The target was acyl carrier protein from Bacillota.

Target sequence: MVLEKVIELLAEYKECDSSEIKADSTFDELELDSLDTVDLLMSFEDEFNVQLEMSEEIKTVADIVAVIEKQLA

Starting nanobody sequence, numbered sequentially: QVQLVESGGGLVQAGGSLRLSCTASGYTDNIYIMAWYRQAPGKERELVAAIRSDGSTYYADSVKGRFTISRDNTKNTVSLQMDSLKPEDTAVYYCNALQPGRSFSGRRNFWGQGTQVTVSS

Predicted structure:
């Protein structure tokens, strides 16, 4: 549920097919720069109604999904 | 082409305040997000605060309640008010701006030269 929605939002942002995005995709592999990730982080906060922290430890799609799921628990 | 010019850095004692400013010039139509990053020696560059053109903001947890980001869209200026400064805030602070294009591939990202902030104990 969270993973699927995160992938959907990323695909919309990148203007690409959602099948191109996997849980183990890194933000570097998706060609997202620093402010792309900020914009997406803020969009995820709005979508899930959570507060998220930008962290050096968030490298992959799965990493951000885990953070969101923890906030929703 | 967009140029970012930062100002306001310097040396300050712990507990003190500084105000950083960054002005975008050149072809500045549609600058969407402006942000401050910082990088301390031996560490990775980290996001401090960001502000979208609609006024929505983000702050790193380490600076919440102490730093305030603000933006003047008519002048394309972003400011960072830094209060209650701590030695761990010592870093080079970089202004960063995102200008969207007509598509994702047309977007452009710009960085300033950085301004040193040093907080002595």
């Amino acid at each position: 549920m969270v993973l699927e929605k995160v992938i959907e939002l990323l695909a919309e942002y990148k203007e690409c097919d959602s099948s191109e995005i996997k849980a183990d995709s890194t933000f570097d592999e998706l060609e997202l720069d620093s402010l792309d990730t900020v914009d997406l982080l803020m969009s995820f906060e709005d979508e899930f109604n959570v507060q998220l922290e930008m962290s050096e430890e968030i490298k992959t799609v799965a990493d951000i999904v885990a953070v969101i799921e923890k906030q929703l628990a | 082409q967009v140029q970012l010019v930062e100002s306001g850095g310097g040396l300050v004692q712990a507990g003190g305040s500084l105000r950083l400013s960054c002005t975008a010039s050149g072809y500045t139509d549609n600058i969407y997000i402006m942000a401050w990053y910082r990088q301390a020696p031996g560490k990775e560059r980290e996001l401090v605060a960001a502000i979208r053109s609609d006024g929505s903001t983000y702050y790193a947890d380490s600076v919440k309640g102490r730093f305030t980001i603000s933006r003047d869209n008519t002048k394309n200026t972003v400011s960072l008010q830094m209060d209650s400064l701590k030695p761990e805030d010592t870093a080079v602070y970089y202004c960063n701006a995102l200008q969207p294009g007509r598509s994702f591939s047309g977007r452009r990202n710009f960085w300033g030269q950085g301004t040193q902030v040093t907080v002595s104990s």

All structures described here, and all gains, losses and ties in binding, were computed rather than measured.

## Variant 1: position 103

The first swap put glycine in place of Ser103, a residue in the binder's CDR3 loop that only grazed target Glu15. Binding was predicted to be preserved, and the starting design remained the running best. Glycine made equally marginal contact, suggesting that the serine hydroxyl contributed little.

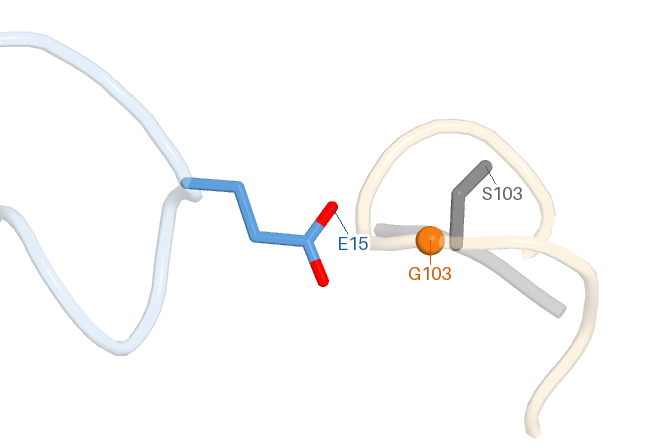
Glycine in place of Ser103 near target Glu15, with the old residue gray, the new one orange and the target blue. In every panel, a dashed line is a polar contact in that particular model; the discussion ignores those that don't recur across predictions.

## Variant 2: position 52

Tyrosine was tried in place of Arg52 in CDR2. The arginine formed salt bridges with target Asp39 and Asp46, hydrogen-bonded to Ser43 and the Asp39 backbone, and lay against Met42. This variant was predicted to bind the target worse. It could not be placed reliably on the target, probably because neutral tyrosine could not replace a positive charge spanning two aspartates.

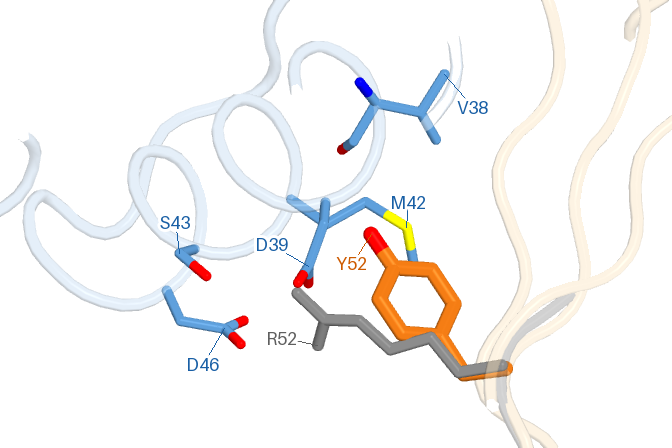
Tyrosine in place of Arg52, overlaid on the earlier pose, with target Asp39, Met42, Ser43 and Asp46.

## Variant 3: position 97

This variant carried proline in place of Ala97, a CDR3 residue in faint contact with target Leu35. The modelled interface was plausibly less stable. No dependable binding arrangement emerged. Proline restricts the backbone and lacks an amide hydrogen, so it may have distorted the base of the loop.

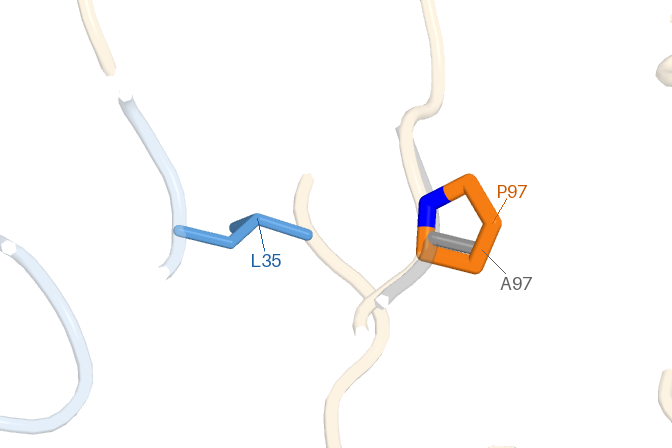
Proline in place of Ala97, overlaid on the earlier pose, with target Leu35.

## Variant 4: position 58

Phenylalanine went in place of Tyr58 in CDR2, which rested against target Leu41, Met42 and Met54 and hydrogen-bonded to the Met54 backbone. Per the model, the swap probably did not alter affinity, and it was not kept. Phenylalanine lost the hydrogen bond but retained the packing and also reached target Glu45, Leu52 and Glu53. The ring appeared to matter more than its hydroxyl.

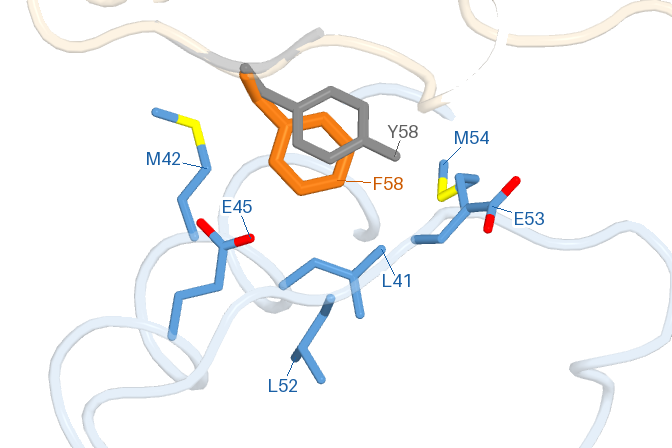
Phenylalanine in place of Tyr58, with target Leu41, Met42, Glu45, Leu52, Glu53 and Met54.

## Variant 5: position 32

Histidine was introduced in place of Tyr32 in CDR1, which both packed against target Asp39 and hydrogen-bonded to it. The resulting binder was expected to bind more avidly and became the running best. His32 kept the hydrogen bond without the packing. Elsewhere, binder Phe104 gained contact with target Glu31, and binder Glu44 stopped packing against target Glu56. A smaller polar ring may have fitted better beside the aspartate.

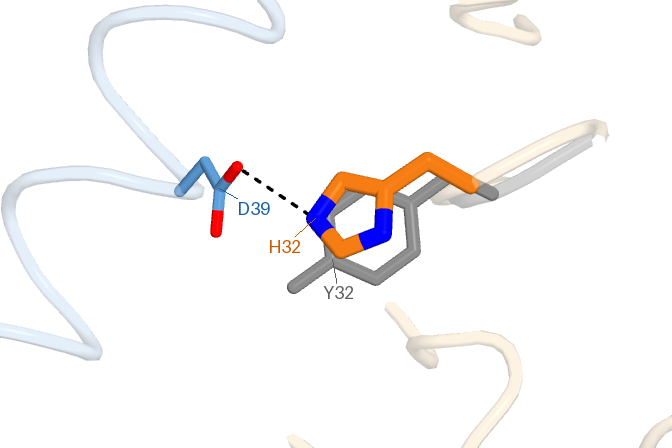
Histidine in place of Tyr32, with target Asp39.

## Variant 6: positions 33 and 57

Two swaps came together: tyrosine in place of Ile33 in CDR1 and glutamate in place of Thr57 in CDR2. Ile33 sat against target Leu35 and Asp39, while Thr57 only brushed target Met42. Predicted binding was greatly impaired, and the complex could not be modelled with confidence. Tyrosine might have crowded the target helix, or glutamate might have been repelled by the acidic surface, but the two effects could not be separated.

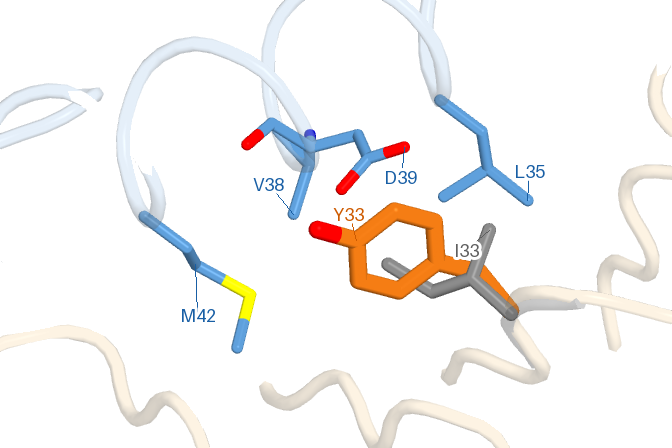
Tyrosine in place of Ile33, overlaid on the earlier pose, with target Leu35, Val38, Asp39 and Met42.

## Variant 7: positions 33 and 109

Leucine in place of Ile33 was paired with serine in place of Asn109 in CDR3. The isoleucine contacted target Leu35 and Asp39, and the asparagine hydrogen-bonded to target Asp33. The variant was predicted to bind the target better, and both swaps joined His32 in the running best.

Leu33 kept the earlier contacts and added target Val38, Ser109 maintained the hydrogen bond, and binder Tyr37 gained packing against target Leu35. A closer hydrophobic fit was a possible explanation, although neither swap could be credited alone.

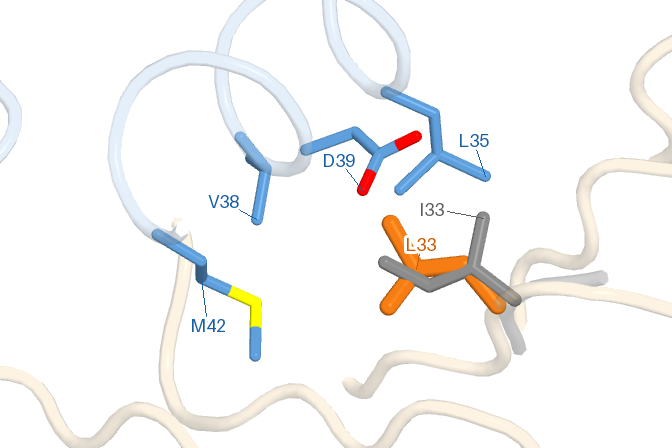
Leucine in place of Ile33, with target Leu35, Val38, Asp39 and Met42.

## Variant 8: position 32

Tyrosine was restored in place of His32, the CDR1 residue hydrogen-bonded to target Asp39. The computed interface was plausibly less stable. This time tyrosine leaned on Asp39 without a hydrogen bond, and binder Tyr37 lost its contact with target Leu35. Histidine had thus outperformed tyrosine in two backgrounds, consistent with a preference for a compact polar ring.

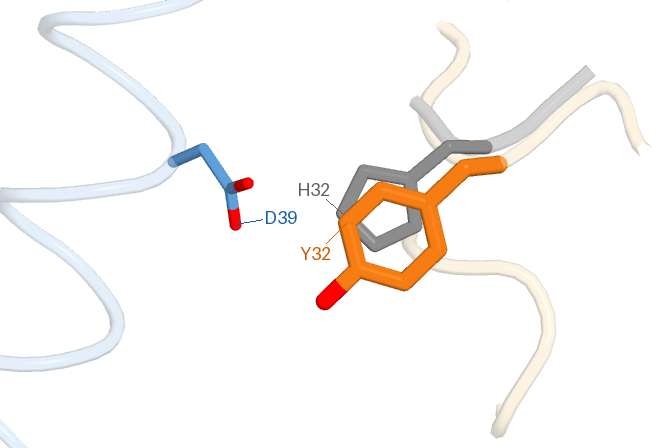
Tyrosine in place of His32, with target Asp39.

## Variant 9: position 107

Glutamate was tried in place of Arg107 in CDR3, which in the running best lay against target Tyr13 and hydrogen-bonded to it. Per the model, this swap probably lowered affinity by a large margin. Glu107 found no consistent partner, and binder Phe104 lost contact with target Leu32. Reversing the charge near an acidic surface may have pushed the loop away.

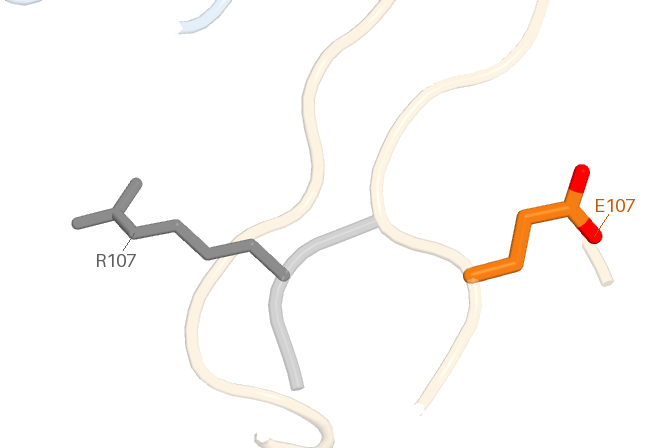
Glutamate in place of Arg107, with the earlier binder overlaid on the new pose.

## Variant 10: position 32

The next swap put leucine in place of His32, whose ring hydrogen-bonded to target Asp39. This binder was expected to bind less avidly than the running best. Leu32 made only glancing contact with the aspartate. Being smaller than tyrosine was apparently not enough, and the position seemed also to favor a side chain able to donate a hydrogen bond.

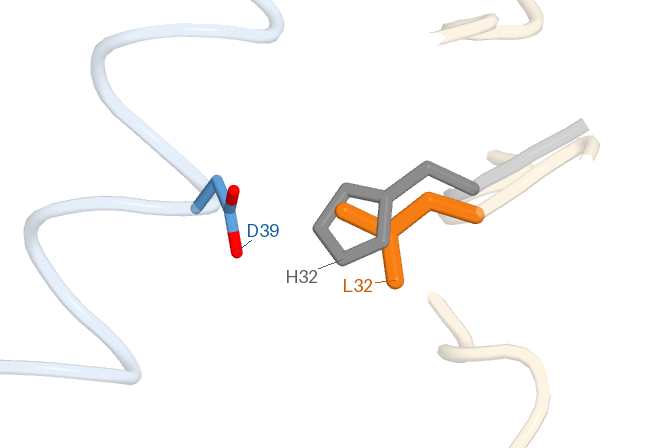
Leucine in place of His32, with target Asp39.

## Variant 11: position 103

Phenylalanine went in place of Ser103, the CDR3 residue that skimmed target Glu15. Binding under this swap was predicted to be impaired. Phe103 packed against target Tyr13, an added contact that did not explain the decline. Since glycine had been tolerated here, the bulky ring may have disturbed how the loop sat.

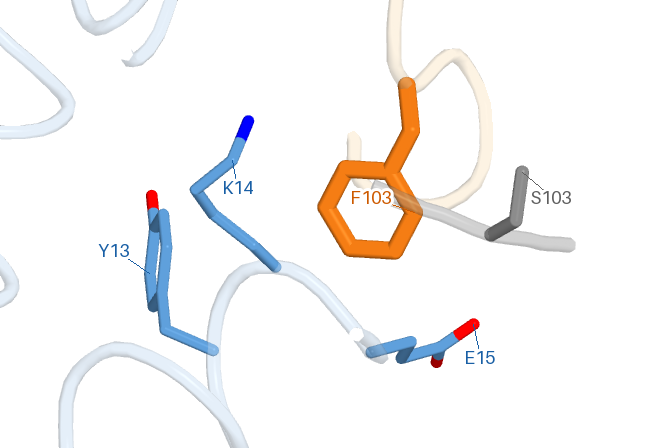
Phenylalanine in place of Ser103 near target Tyr13, Lys14 and Glu15, with the earlier binder overlaid on the new pose.

## Variant 12: position 104

This variant carried proline in place of Phe104, whose ring extended from CDR3 to target Tyr13, Lys14 and Leu32. It was predicted to bind the target worse. Proline made no lasting contact, and binder Tyr37 no longer packed against target Leu35. Either the missing ring or the constrained backbone could have been responsible.

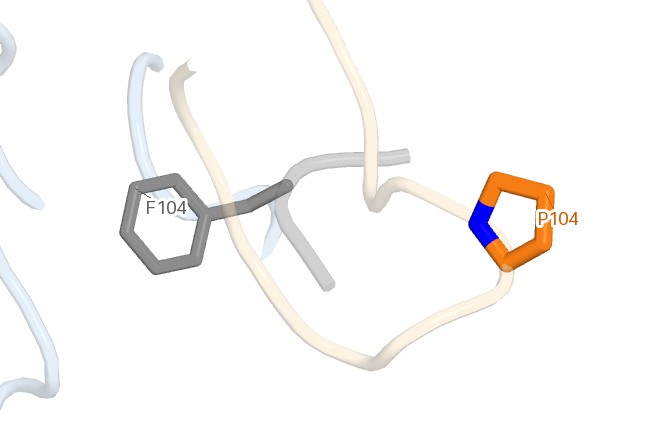
Proline in place of Phe104, with the earlier binder overlaid on the new pose.

## Variant 13: position 104

Isoleucine was then tried in place of Phe104, at the same contact with target Tyr13, Lys14 and Leu32. The modelled interface was plausibly less stable. Ile104 did not engage the target consistently, and binder Ser109 lost its hydrogen bond to target Asp33. Together with the proline result, this suggested that the site needed the reach and flat face of an aromatic ring as well as hydrophobicity.

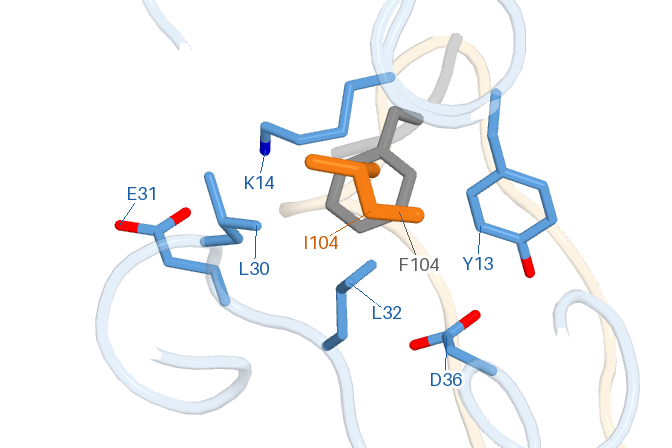
Isoleucine in place of Phe104, with target Tyr13, Lys14, Leu30, Glu31, Leu32 and Asp36.

## Variant 14: positions 52 and 56

CDR2 received isoleucine in place of Arg52 and tyrosine in place of Ser56. The arginine bridged target Asp39 and Asp46 and contacted Met42 and Ser43, whereas the serine scarcely reached Met42. Per the model, the pair probably lowered affinity sharply, and no reliable placement was found. Loss of the salt bridges was a likely cause, as in variant 2, but added bulk at position 56 may have contributed.

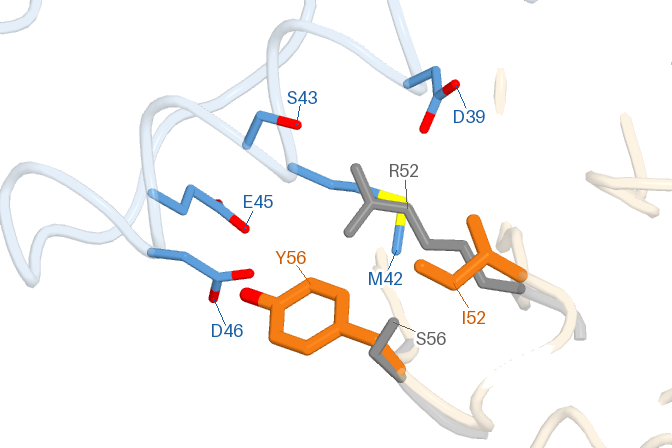
Isoleucine in place of Arg52 and tyrosine in place of Ser56, overlaid on the earlier pose, with target Asp39, Met42, Ser43 and Asp46.

## Variant 15: position 50

Valine was introduced in place of Ala50, a CDR2 residue lightly touching target Val38. The binder was expected to bind far less avidly than the running best. Val50 packed against Val38, so the contacts alone did not account for the large drop. One possibility was that a branched side chain took up room the neighboring residues needed to settle on the helix.

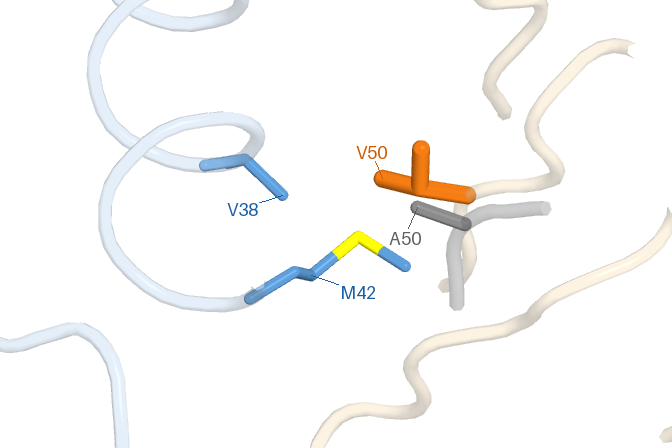
Valine in place of Ala50, with target Val38 and Met42.

## Variant 16: position 96

Threonine went in place of Asn96, which lay at the base of CDR3 against target Leu35. Predicted binding was improved, and the variant became the running best. Thr96 kept that contact. Binder Leu98 gained packing against target Asp39, while binder Leu33 and Tyr37 both lost theirs against Leu35. Threonine's methyl group may have suited the leucine better than an amide did, though the mixed changes left the cause uncertain.

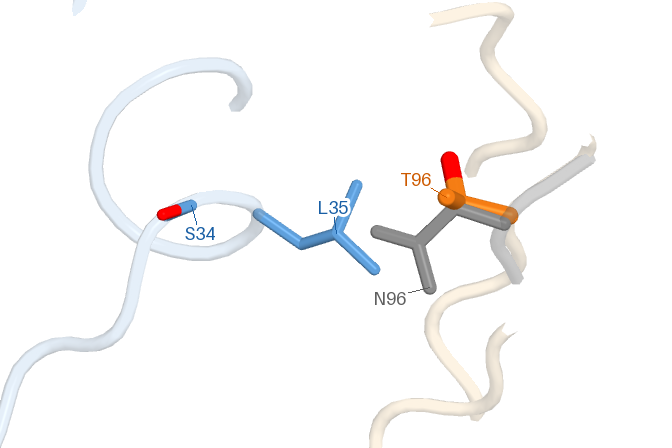
Threonine in place of Asn96, with target Ser34 and Leu35.

## Variant 17: position 107

Glutamine was tried in place of Arg107, which now formed salt bridges with target Asp36 and Asp39 in addition to its contacts with Tyr13. The variant was predicted to bind the target worse. Gln107 held no steady contact, and binder Phe104 lost its backbone hydrogen bond to target Glu15, although binder Arg108 picked up a salt bridge to Asp36. A neutral residue cost less than glutamate had, suggesting that positive charge mattered here.

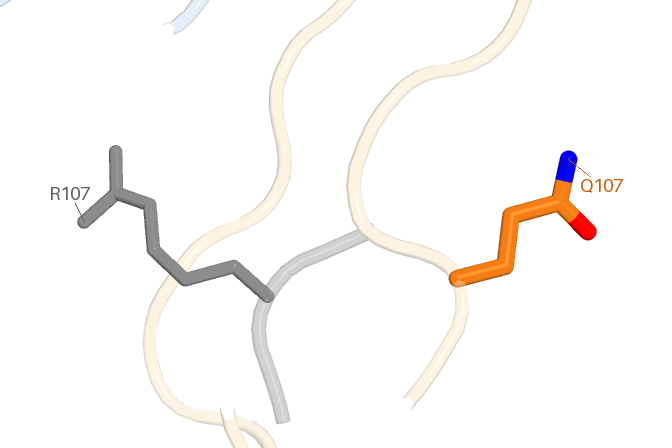
Glutamine in place of Arg107, with the earlier binder overlaid on the new pose.

## Variant 18: position 58

This swap put leucine in place of Tyr58, which by then packed against target Leu41, Met42, Glu45 and Met54 and hydrogen-bonded to the backbones of Leu52 and Met54. The computed interface was plausibly less stable. Leucine retained only the packing against the methionines, and binder Lys64 lost a hydrogen bond to target Gln51. Because phenylalanine had been tolerated, the missing aromatic surface was the likeliest cause.

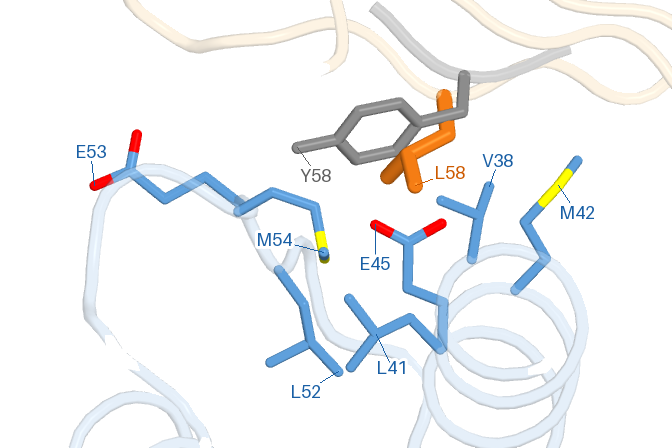
Leucine in place of Tyr58, with target Leu41, Met42, Glu45, Leu52 and Met54.

## Variant 19: position 100

Leucine was introduced in place of Pro100, a CDR3 residue with no persistent target contact. Per the model, the swap probably boosted affinity, and it was carried forward. Leu100 did not engage the target steadily either. Binder Tyr37 regained contact with target Leu35, and the backbone of binder Asp61 hydrogen-bonded to target Glu53, while binder Tyr58 lost its links to target Glu45 and Leu52. The benefit was presumably indirect, perhaps from freeing the loop backbone.

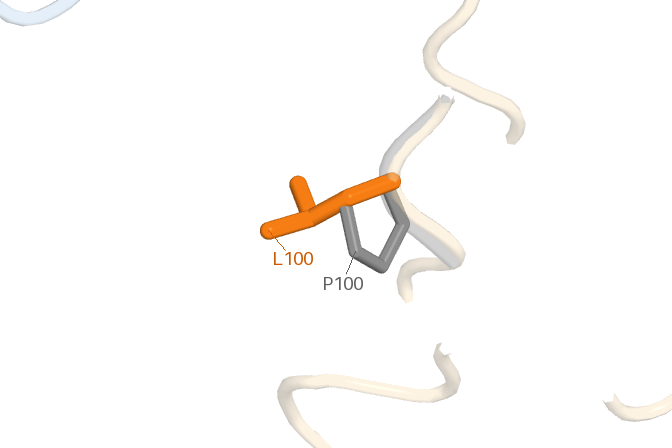
Leucine in place of Pro100.

## The overall best design

Variant 19 was the best design, with predicted binding far better than that of the starting nanobody. It carried histidine in place of Tyr32, leucine in place of Ile33, threonine in place of Asn96, leucine in place of Pro100 and serine in place of Asn109. Its interface was modelled with confidence.

Final sequence: QVQLVESGGGLVQAGGSLRLSCTASGYTDNIHLMAWYRQAPGKERELVAAIRSDGSTYYADSVKGRFTISRDNTKNTVSLQMDSLKPEDTAVYYCTALQLGRSFSGRRSFWGQGTQVTVSS

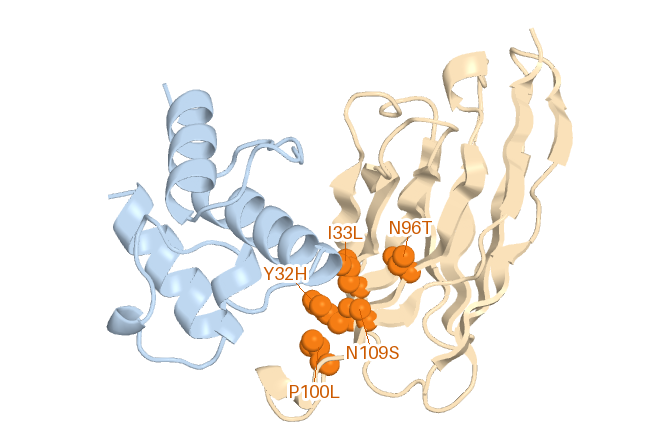
The final complex, with the target pale blue, the binder pale orange and the side chains that differ from the start as orange spheres.

## What the predictions favored

The predictions favored positive charge and hydrogen-bond donors opposite the target's aspartates. Binder Arg52 spanned target Asp39 and Asp46, and histidine at binder position 32 suited Asp39 better than tyrosine or leucine. Arginine was also preferred at position 107, although its contacts varied and did not persist in the final complex.

Aromatic rings were favored at two binder sites: tyrosine or phenylalanine at 58, against target Leu41, Met42 and Met54, and phenylalanine at 104, against target Tyr13, Lys14 and Leu32. Around target Leu35 and Val38, small or medium side chains fared best, namely binder Ala50, Thr96 and Leu33, the last tested only together with Ser109. Leucine was preferred to proline at position 100.

The predictions argued against removing either arginine, especially for an acidic residue at 107, and against replacing either ring with an aliphatic side chain. They also disfavored proline at 97 or 104 and added bulk at 50 or 103, even where the larger residue made a new contact.